# Minibinder edits against a Ditylenchus destructor acetyltransferase

The target was a GNAT family acetyltransferase domain-containing protein from the nematode Ditylenchus destructor, possibly represented here by one domain.

Target sequence: MMNFQVWPGIDTYTGVYCTFAFGAFIEEKADETTLEQLVGAIALNDVVPFRREEYTRILNDDAEKYGYITYFLTHPDTKYRGQGIGSNLYRKVLAEYKKRFKRNKYGLFLDVGQRKLEQKKMYEHLGLRKVGEFGYGESDVDDVYAITWNTS

The site spanned strands, helices and loops. It mixed nonpolar and aromatic target residues, such as V16, L35, F50, Y71 and L73, with charged ones, such as R51, K116 and D140. The binder was a helical protein of 90 residues.

Starting binder sequence: MKEMEKLIKELSKLFEEYDEALENGDSDEKIQEIQEKIRKLFKEFISLALKTKKITQEDAYFYNARLFKALFNQDKNLSEILKQIKKKIE

Predicted starting complex, target first:
Amino acid sequence: MMNFQVWPGIDTYTGVYCTFAFGAFIEEKADETTLEQLVGAIALNDVVPFRREEYTRILNDDAEKYGYITYFLTHPDTKYRGQGIGSNLYRKVLAEYKKRFKRNKYGLFLDVGQRKLEQKKMYEHLGLRKVGEFGYGESDVDDVYAITWNTS
Amino acid sequence: MKEMEKLIKELSKLFEEYDEALENGDSDEKIQEIQEKIRKLFKEFISLALKTKKITQEDAYFYNARLFKALFNQDKNLSEILKQIKKKIE
């Protein structure tokens, strides 16, 4: 099991603006130098920054009532699998989001390419469910996954 | 615009270099070097597309996020991102 540390504020590093961003880092030695490796990342916007009308239709609800996960990534190298990186990132962003916005928000959503089967399994493990699809054309379709924690 | 076409051509060449580096199993340092070149050039390309009003701020955000995800995952789908932007620009 490898040790990793989660740090906030990664959005300035990635250049993708968001409300919250966390990165998971490990240190690896290469000869006599120590390298920091980004091995996971998650970013959340309190309101989705694009295509709000499309997402409102997909969610069958006002998209502004939901947080949007702009990216949720774990490094593809198999040596980083099974380390709890994704779960740790999700718990941290979720805790911060619920702390600031719980009363005003109904849940979270994200989109994912239809061929990203491993990522979809991870999302389902975390409790998200497919709620629709969004296409850019005939051949490029994303699945939309959401989790709701508000009860009416 | 000739400057836009030049950037697209340079990006396409970097994407091929990136794909080749991944295929060859090049070092993490080499891959990161190519990624940095891609990020800088793509930023310049998006900035020009915004300045010339070929794309919106929402488009720019969407494409920047897609590039970051693709680079992080080391996906070989970077040329597809460029195709989508070119189609939008027309």

All structures and outcomes came from computation, not from experiment. Each variant was made from the incumbent, the best design at that point, and compared with it.

## Helix 2 and the target's strands

Variant D28I+K43R+Q84K, modelled against the target, gave a gain in predicted affinity and became the incumbent. On binder helix 2, D28 had lacked a stable partner, whereas I28 lay against target E28 and Q37, and R43 only grazed the target around Y13. On helix 4, K84 replaced a hydrogen bond to target D140 with a salt bridge. Nonpolar packing and charge pairing may both have helped, but neither was tested alone.

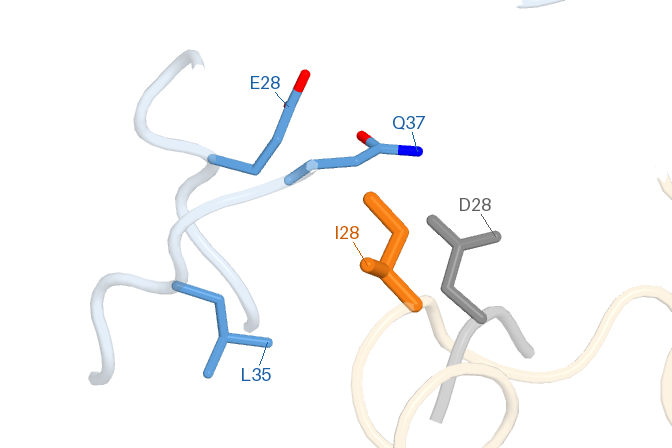
Binder edit D28I beside target E28, L35 and Q37, with the old side chain gray, the new one orange and target residues blue. In every panel, a dashed line is a polar contact in that particular model; the text counts only contacts that most of the models share.

When the binder carried Q32K+F72Q, its predicted affinity fell sharply, and the incumbent stayed. F72, on binder helix 3, had nestled among target L38, V39, G40, L73, T74 and H75, while Q32, on helix 2, had hydrogen-bonded to the backbone of target E36. The variant could not be placed reliably on the target. Glutamine probably made a poor substitute for the ring in that largely nonpolar patch, although Q32K may have contributed.

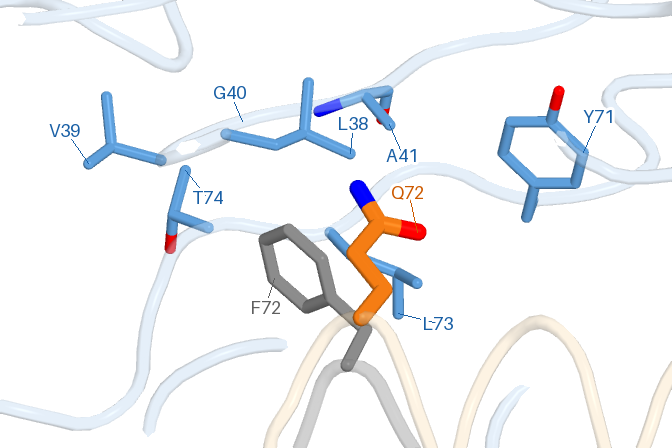
F72Q, overlaid on the earlier design's pose, among target L38, V39, G40, L73 and T74.

The binder was changed by E36I, with essentially no net effect on predicted binding, and the edit was not kept. Neither side chain at this helix 2 position made lasting contact, so the added nonpolar surface apparently had nothing to cover.

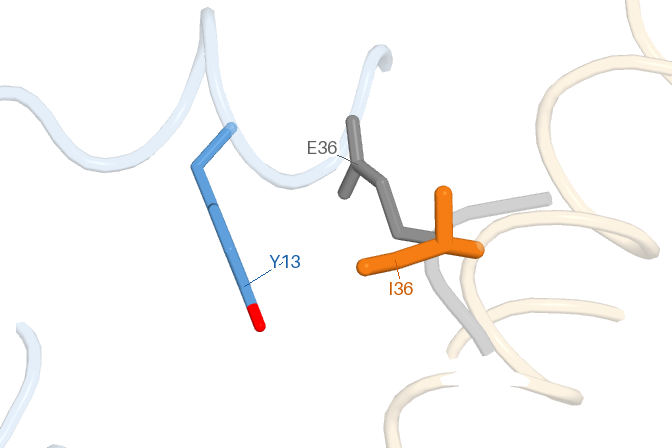
E36I shown with target Y13.

Variant I28N+D75L showed a loss in computed affinity and was dropped. Binder N28 merely brushed target E28 and Q37, where isoleucine had packed. In the loop after helix 3, L75 gave up the aspartate's salt bridge to target K116 and found no replacement. Either loss could have accounted for the result.

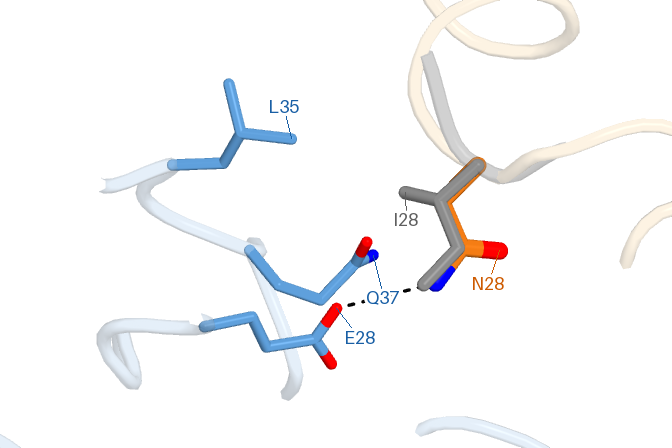
I28N beside target E28, L35 and Q37.

## Helix 3 across the site

With N73D, the binder's predicted affinity rose, and the edit was carried forward. On helix 3, N73 had hydrogen-bonded to target Q119. Aspartate, similar in shape but negatively charged, kept that bond and added a salt bridge to target K116, the likely source of the gain.

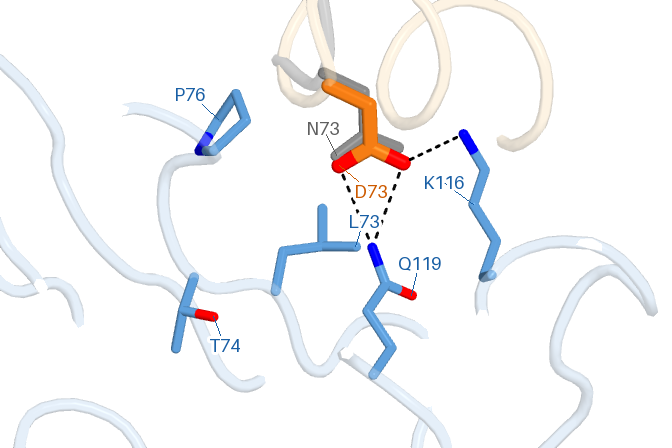
N73D near target L73, K116 and Q119.

The binder was next changed by Y61Q+N64R. What followed was a severe impairment of predicted binding, and the pair was discarded. Binder Y61 had rested on target V16, P49 and F50 and hydrogen-bonded to N45, whereas Q61 lay against Y17 and F50 without that bond. Position 64 hardly reached the target with either side chain. Nearby, binder E58 lost its salt bridge to target R51, suggesting a disturbance beyond the edited positions.

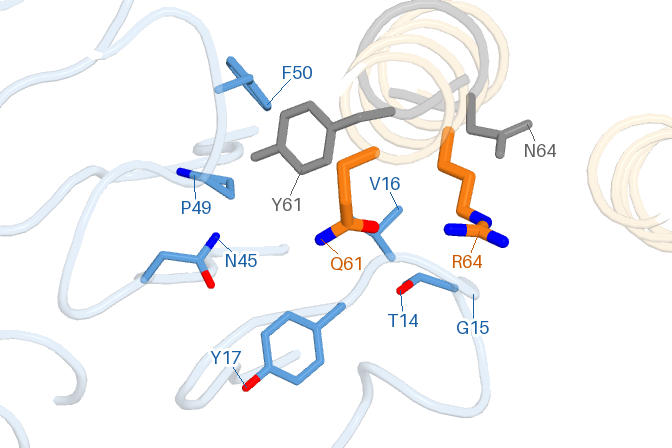
Y61Q+N64R with target G15, V16, Y17, N45, P49 and F50.

Variant F62Y+A65V brought a gain in modelled affinity and became the incumbent. Binder Y62 stayed against target Y136 and traded contact with F50 for packing and a hydrogen bond at D140, a partner suited to its new hydroxyl. Binder A65 had touched target Y71, while the bulkier valine met V16 and T70. The gain could not be assigned to either edit alone.

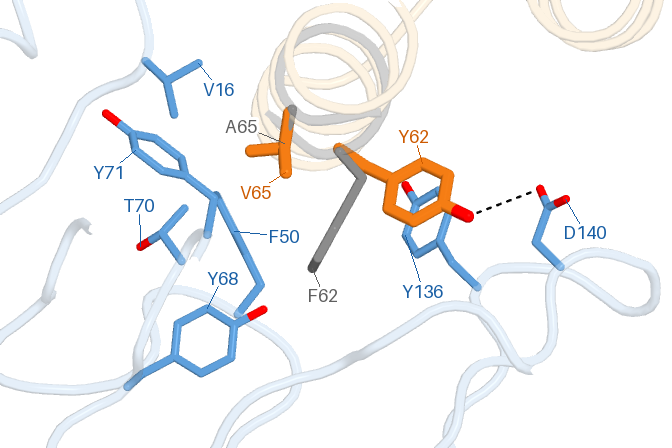
F62Y+A65V with target V16, F50, T70, Y71, Y136 and D140.

When the binder carried K9E+Y61Q, its expected affinity fell, and neither edit was kept. Position 9, on helix 1, had no stable target contact before or after. Binder Q61 retained target F50 and hydrogen-bonded to the backbone of Y17, but lost P49 and N45, making it the likelier cause.

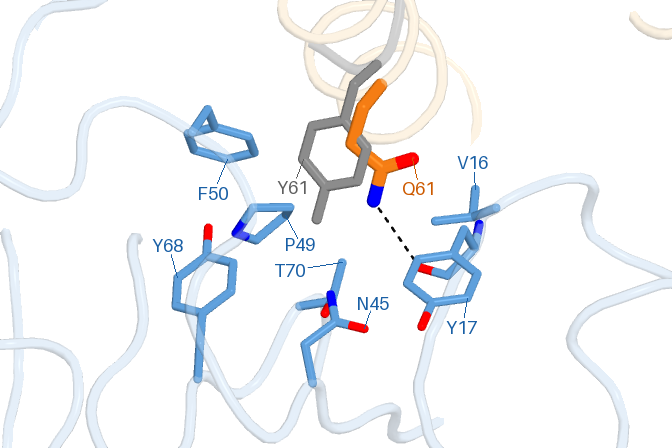
Y61Q beside target Y17, N45, P49 and F50.

## Polar and aromatic contacts of helices 2 and 3

Changing the binder by Q32N+Q57K greatly impaired predicted binding, so the incumbent stood. The binder adopted a different pose. On helix 3, Q57 had skimmed target F50, but K57 lay on L35 and hydrogen-bonded to the backbone of D31. Binder N32 lost the glutamine's bonds to target E36 and Q37. With the whole pose altered, these differences could have been consequences as much as causes.

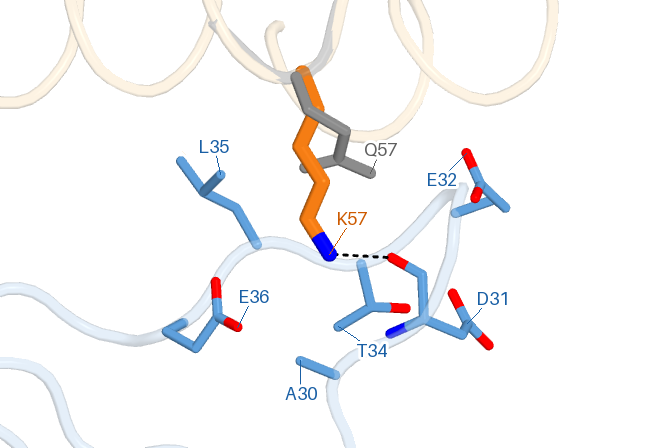
Q57K, with the old binder overlaid on the new pose, near target D31, L35 and E36.

Variant I28W+D59E+Y61M produced a large loss in predicted affinity and was set aside. Binder W28 reached target L35 as well as E28, but nearby binder Q32 lost its hydrogen bonds. On helix 3, the longer E59 failed to keep the aspartate's bonds to target Y136. Binder M61 covered target V16, P49 and F50 but made no bond to N45. Extra nonpolar contact apparently did not repay the missing hydrogen bonds.

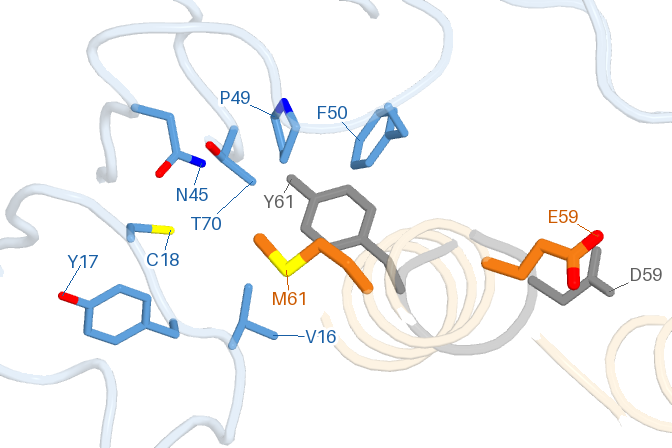
D59E+Y61M with target V16, N45, P49 and F50.

With D73L+Q74A, the binder's computed affinity fell, and the incumbent remained. The new leucine touched the target's own L73 but could form neither the salt bridge to K116 nor the hydrogen bond to Q119. Binder Q74, in the loop, had only a glancing contact with target H75 to lose, so the change at 73 probably mattered more.

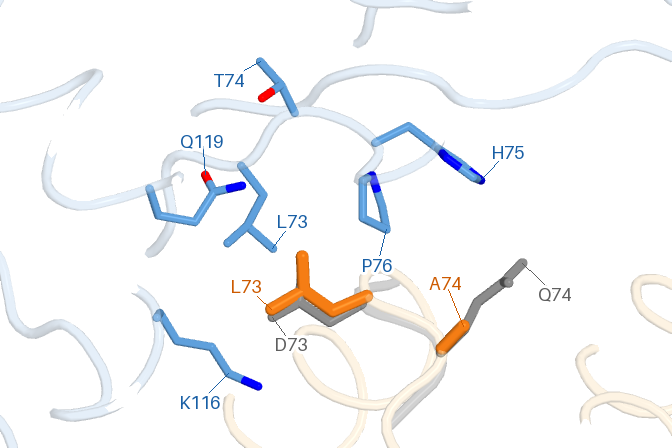
D73L+Q74A near target L73, H75, K116 and Q119.

The binder was changed by Y61Q alone. Predicted binding was impaired, and tyrosine was retained. Glutamine still reached target P49 and F50, but bonded to the backbone of Y17 instead of to N45, and binder E58 lost its contacts with target R51 and Y136. Tyrosine seemed to provide both the reach to N45 and a fit that suited its neighbours.

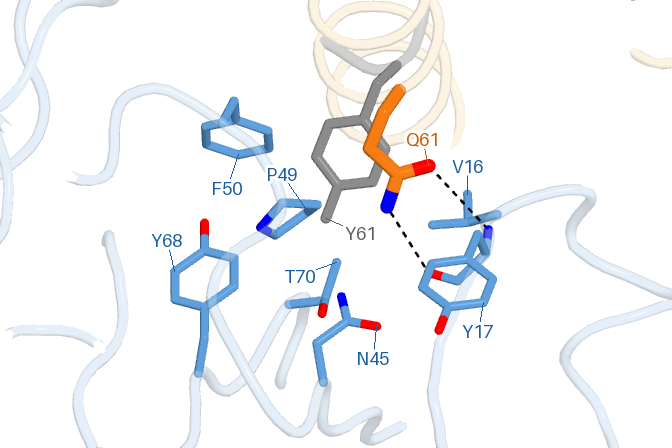
Y61Q among target V16, Y17, N45, P49 and F50.

Variant R66M gave a loss in expected affinity and was not adopted. On binder helix 3, R66 had formed a salt bridge with target D140, whereas the uncharged methionine found no steady partner. The bond from binder Y61 to target N45 also disappeared. The charge pair plausibly helped to seat the helix.

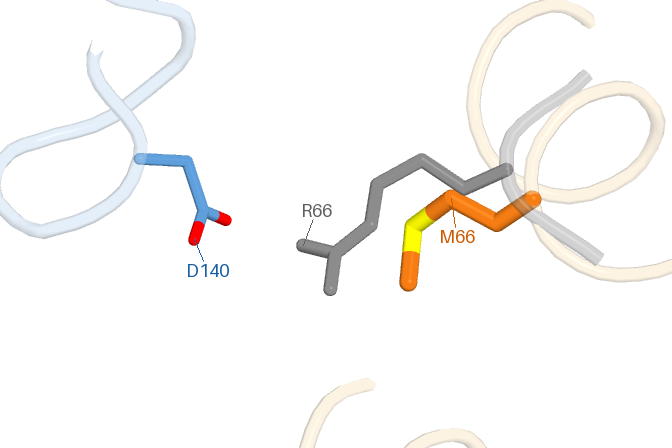
R66M beside target D140.

## The patches around target L35 and D140

When the binder carried E29L+Q32N, its predicted affinity rose, and this variant became the incumbent. On helix 2, E29 had touched target L35, while leucine covered both A30 and L35, a natural match for nonpolar side chains. Binder N32 kept the hydrogen bond to target Q37 but not the one to the E36 backbone. Neither edit was isolated, but Q32N was at least tolerated here, which cast suspicion on Q57K in the earlier pairing.

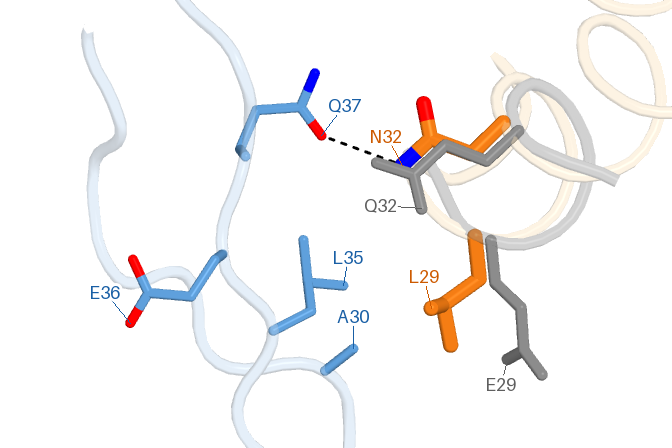
E29L+Q32N with target A30, L35, E36 and Q37.

The binder was changed by R39M+Y62R+K84E, with about no net effect on modelled binding, and the incumbent stayed. On helix 2, M39 still lay on target Y13 but lacked the arginine's hydrogen bond. Binder R62 stayed against target Y136 and gained a salt bridge to D140, while E84 lost the one K84 had made. Binder D59 also lost its bonds to target Y136. The new charge pair may have offset these losses.

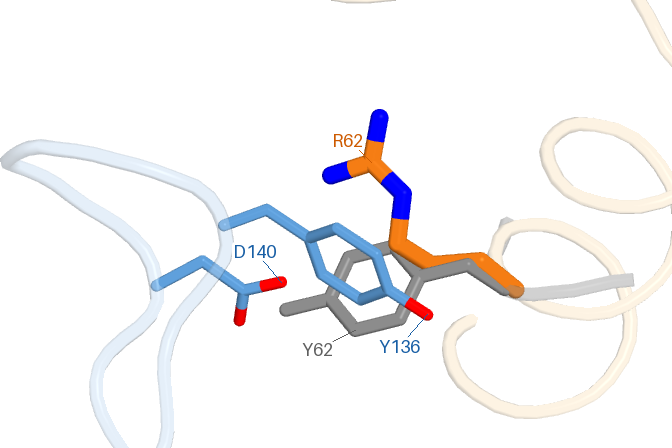
Y62R beside target Y136 and D140.

## The whole interface

The best design carried D28I+E29L+Q32N+K43R+F62Y+A65V+N73D+Q84K. It was predicted to bind far better than the start, with a confidently modelled interface.

Final binder sequence: MKEMEKLIKELSKLFEEYDEALENGDSILKINEIQEKIRKLFREFISLALKTKKITQEDAYYYNVRLFKALFDQDKNLSEILKKIKKKIE

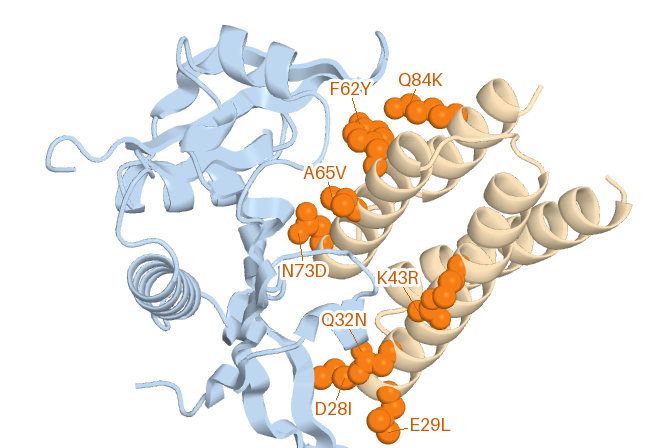
The final complex, with the target pale blue, the binder pale orange and side chains that differ from the start as orange spheres.

The predictions favored an interface carried by binder helix 3, with aromatic side chains at its core. F68 and F72 lay on the strands around target L73, and Y61 combined packing at target P49 and F50 with a hydrogen bond to N45. Binder Y62 and V65 were favored as a pair.

Around that core, they favored complementary charge: acidic binder D73 and D75 toward target K116, E58 toward target R51, and basic R66 and K84 toward target D140. On helix 2, the preferred designs placed aliphatic I28 and L29 near target L35 and an amide at 32 beside target Q37. Single edits supported Y61, R66 and D73, while the other preferences rested on combined edits or contacts alone.

The changes to avoid, by these predictions, were replacing the rings at binder 61 or 72 and removing the charges at 66 or 73. Combinations containing Q57K, D75L or I28W+D59E also fared poorly, and adding a nonpolar side chain at 36, where it had no partner, brought no predicted benefit.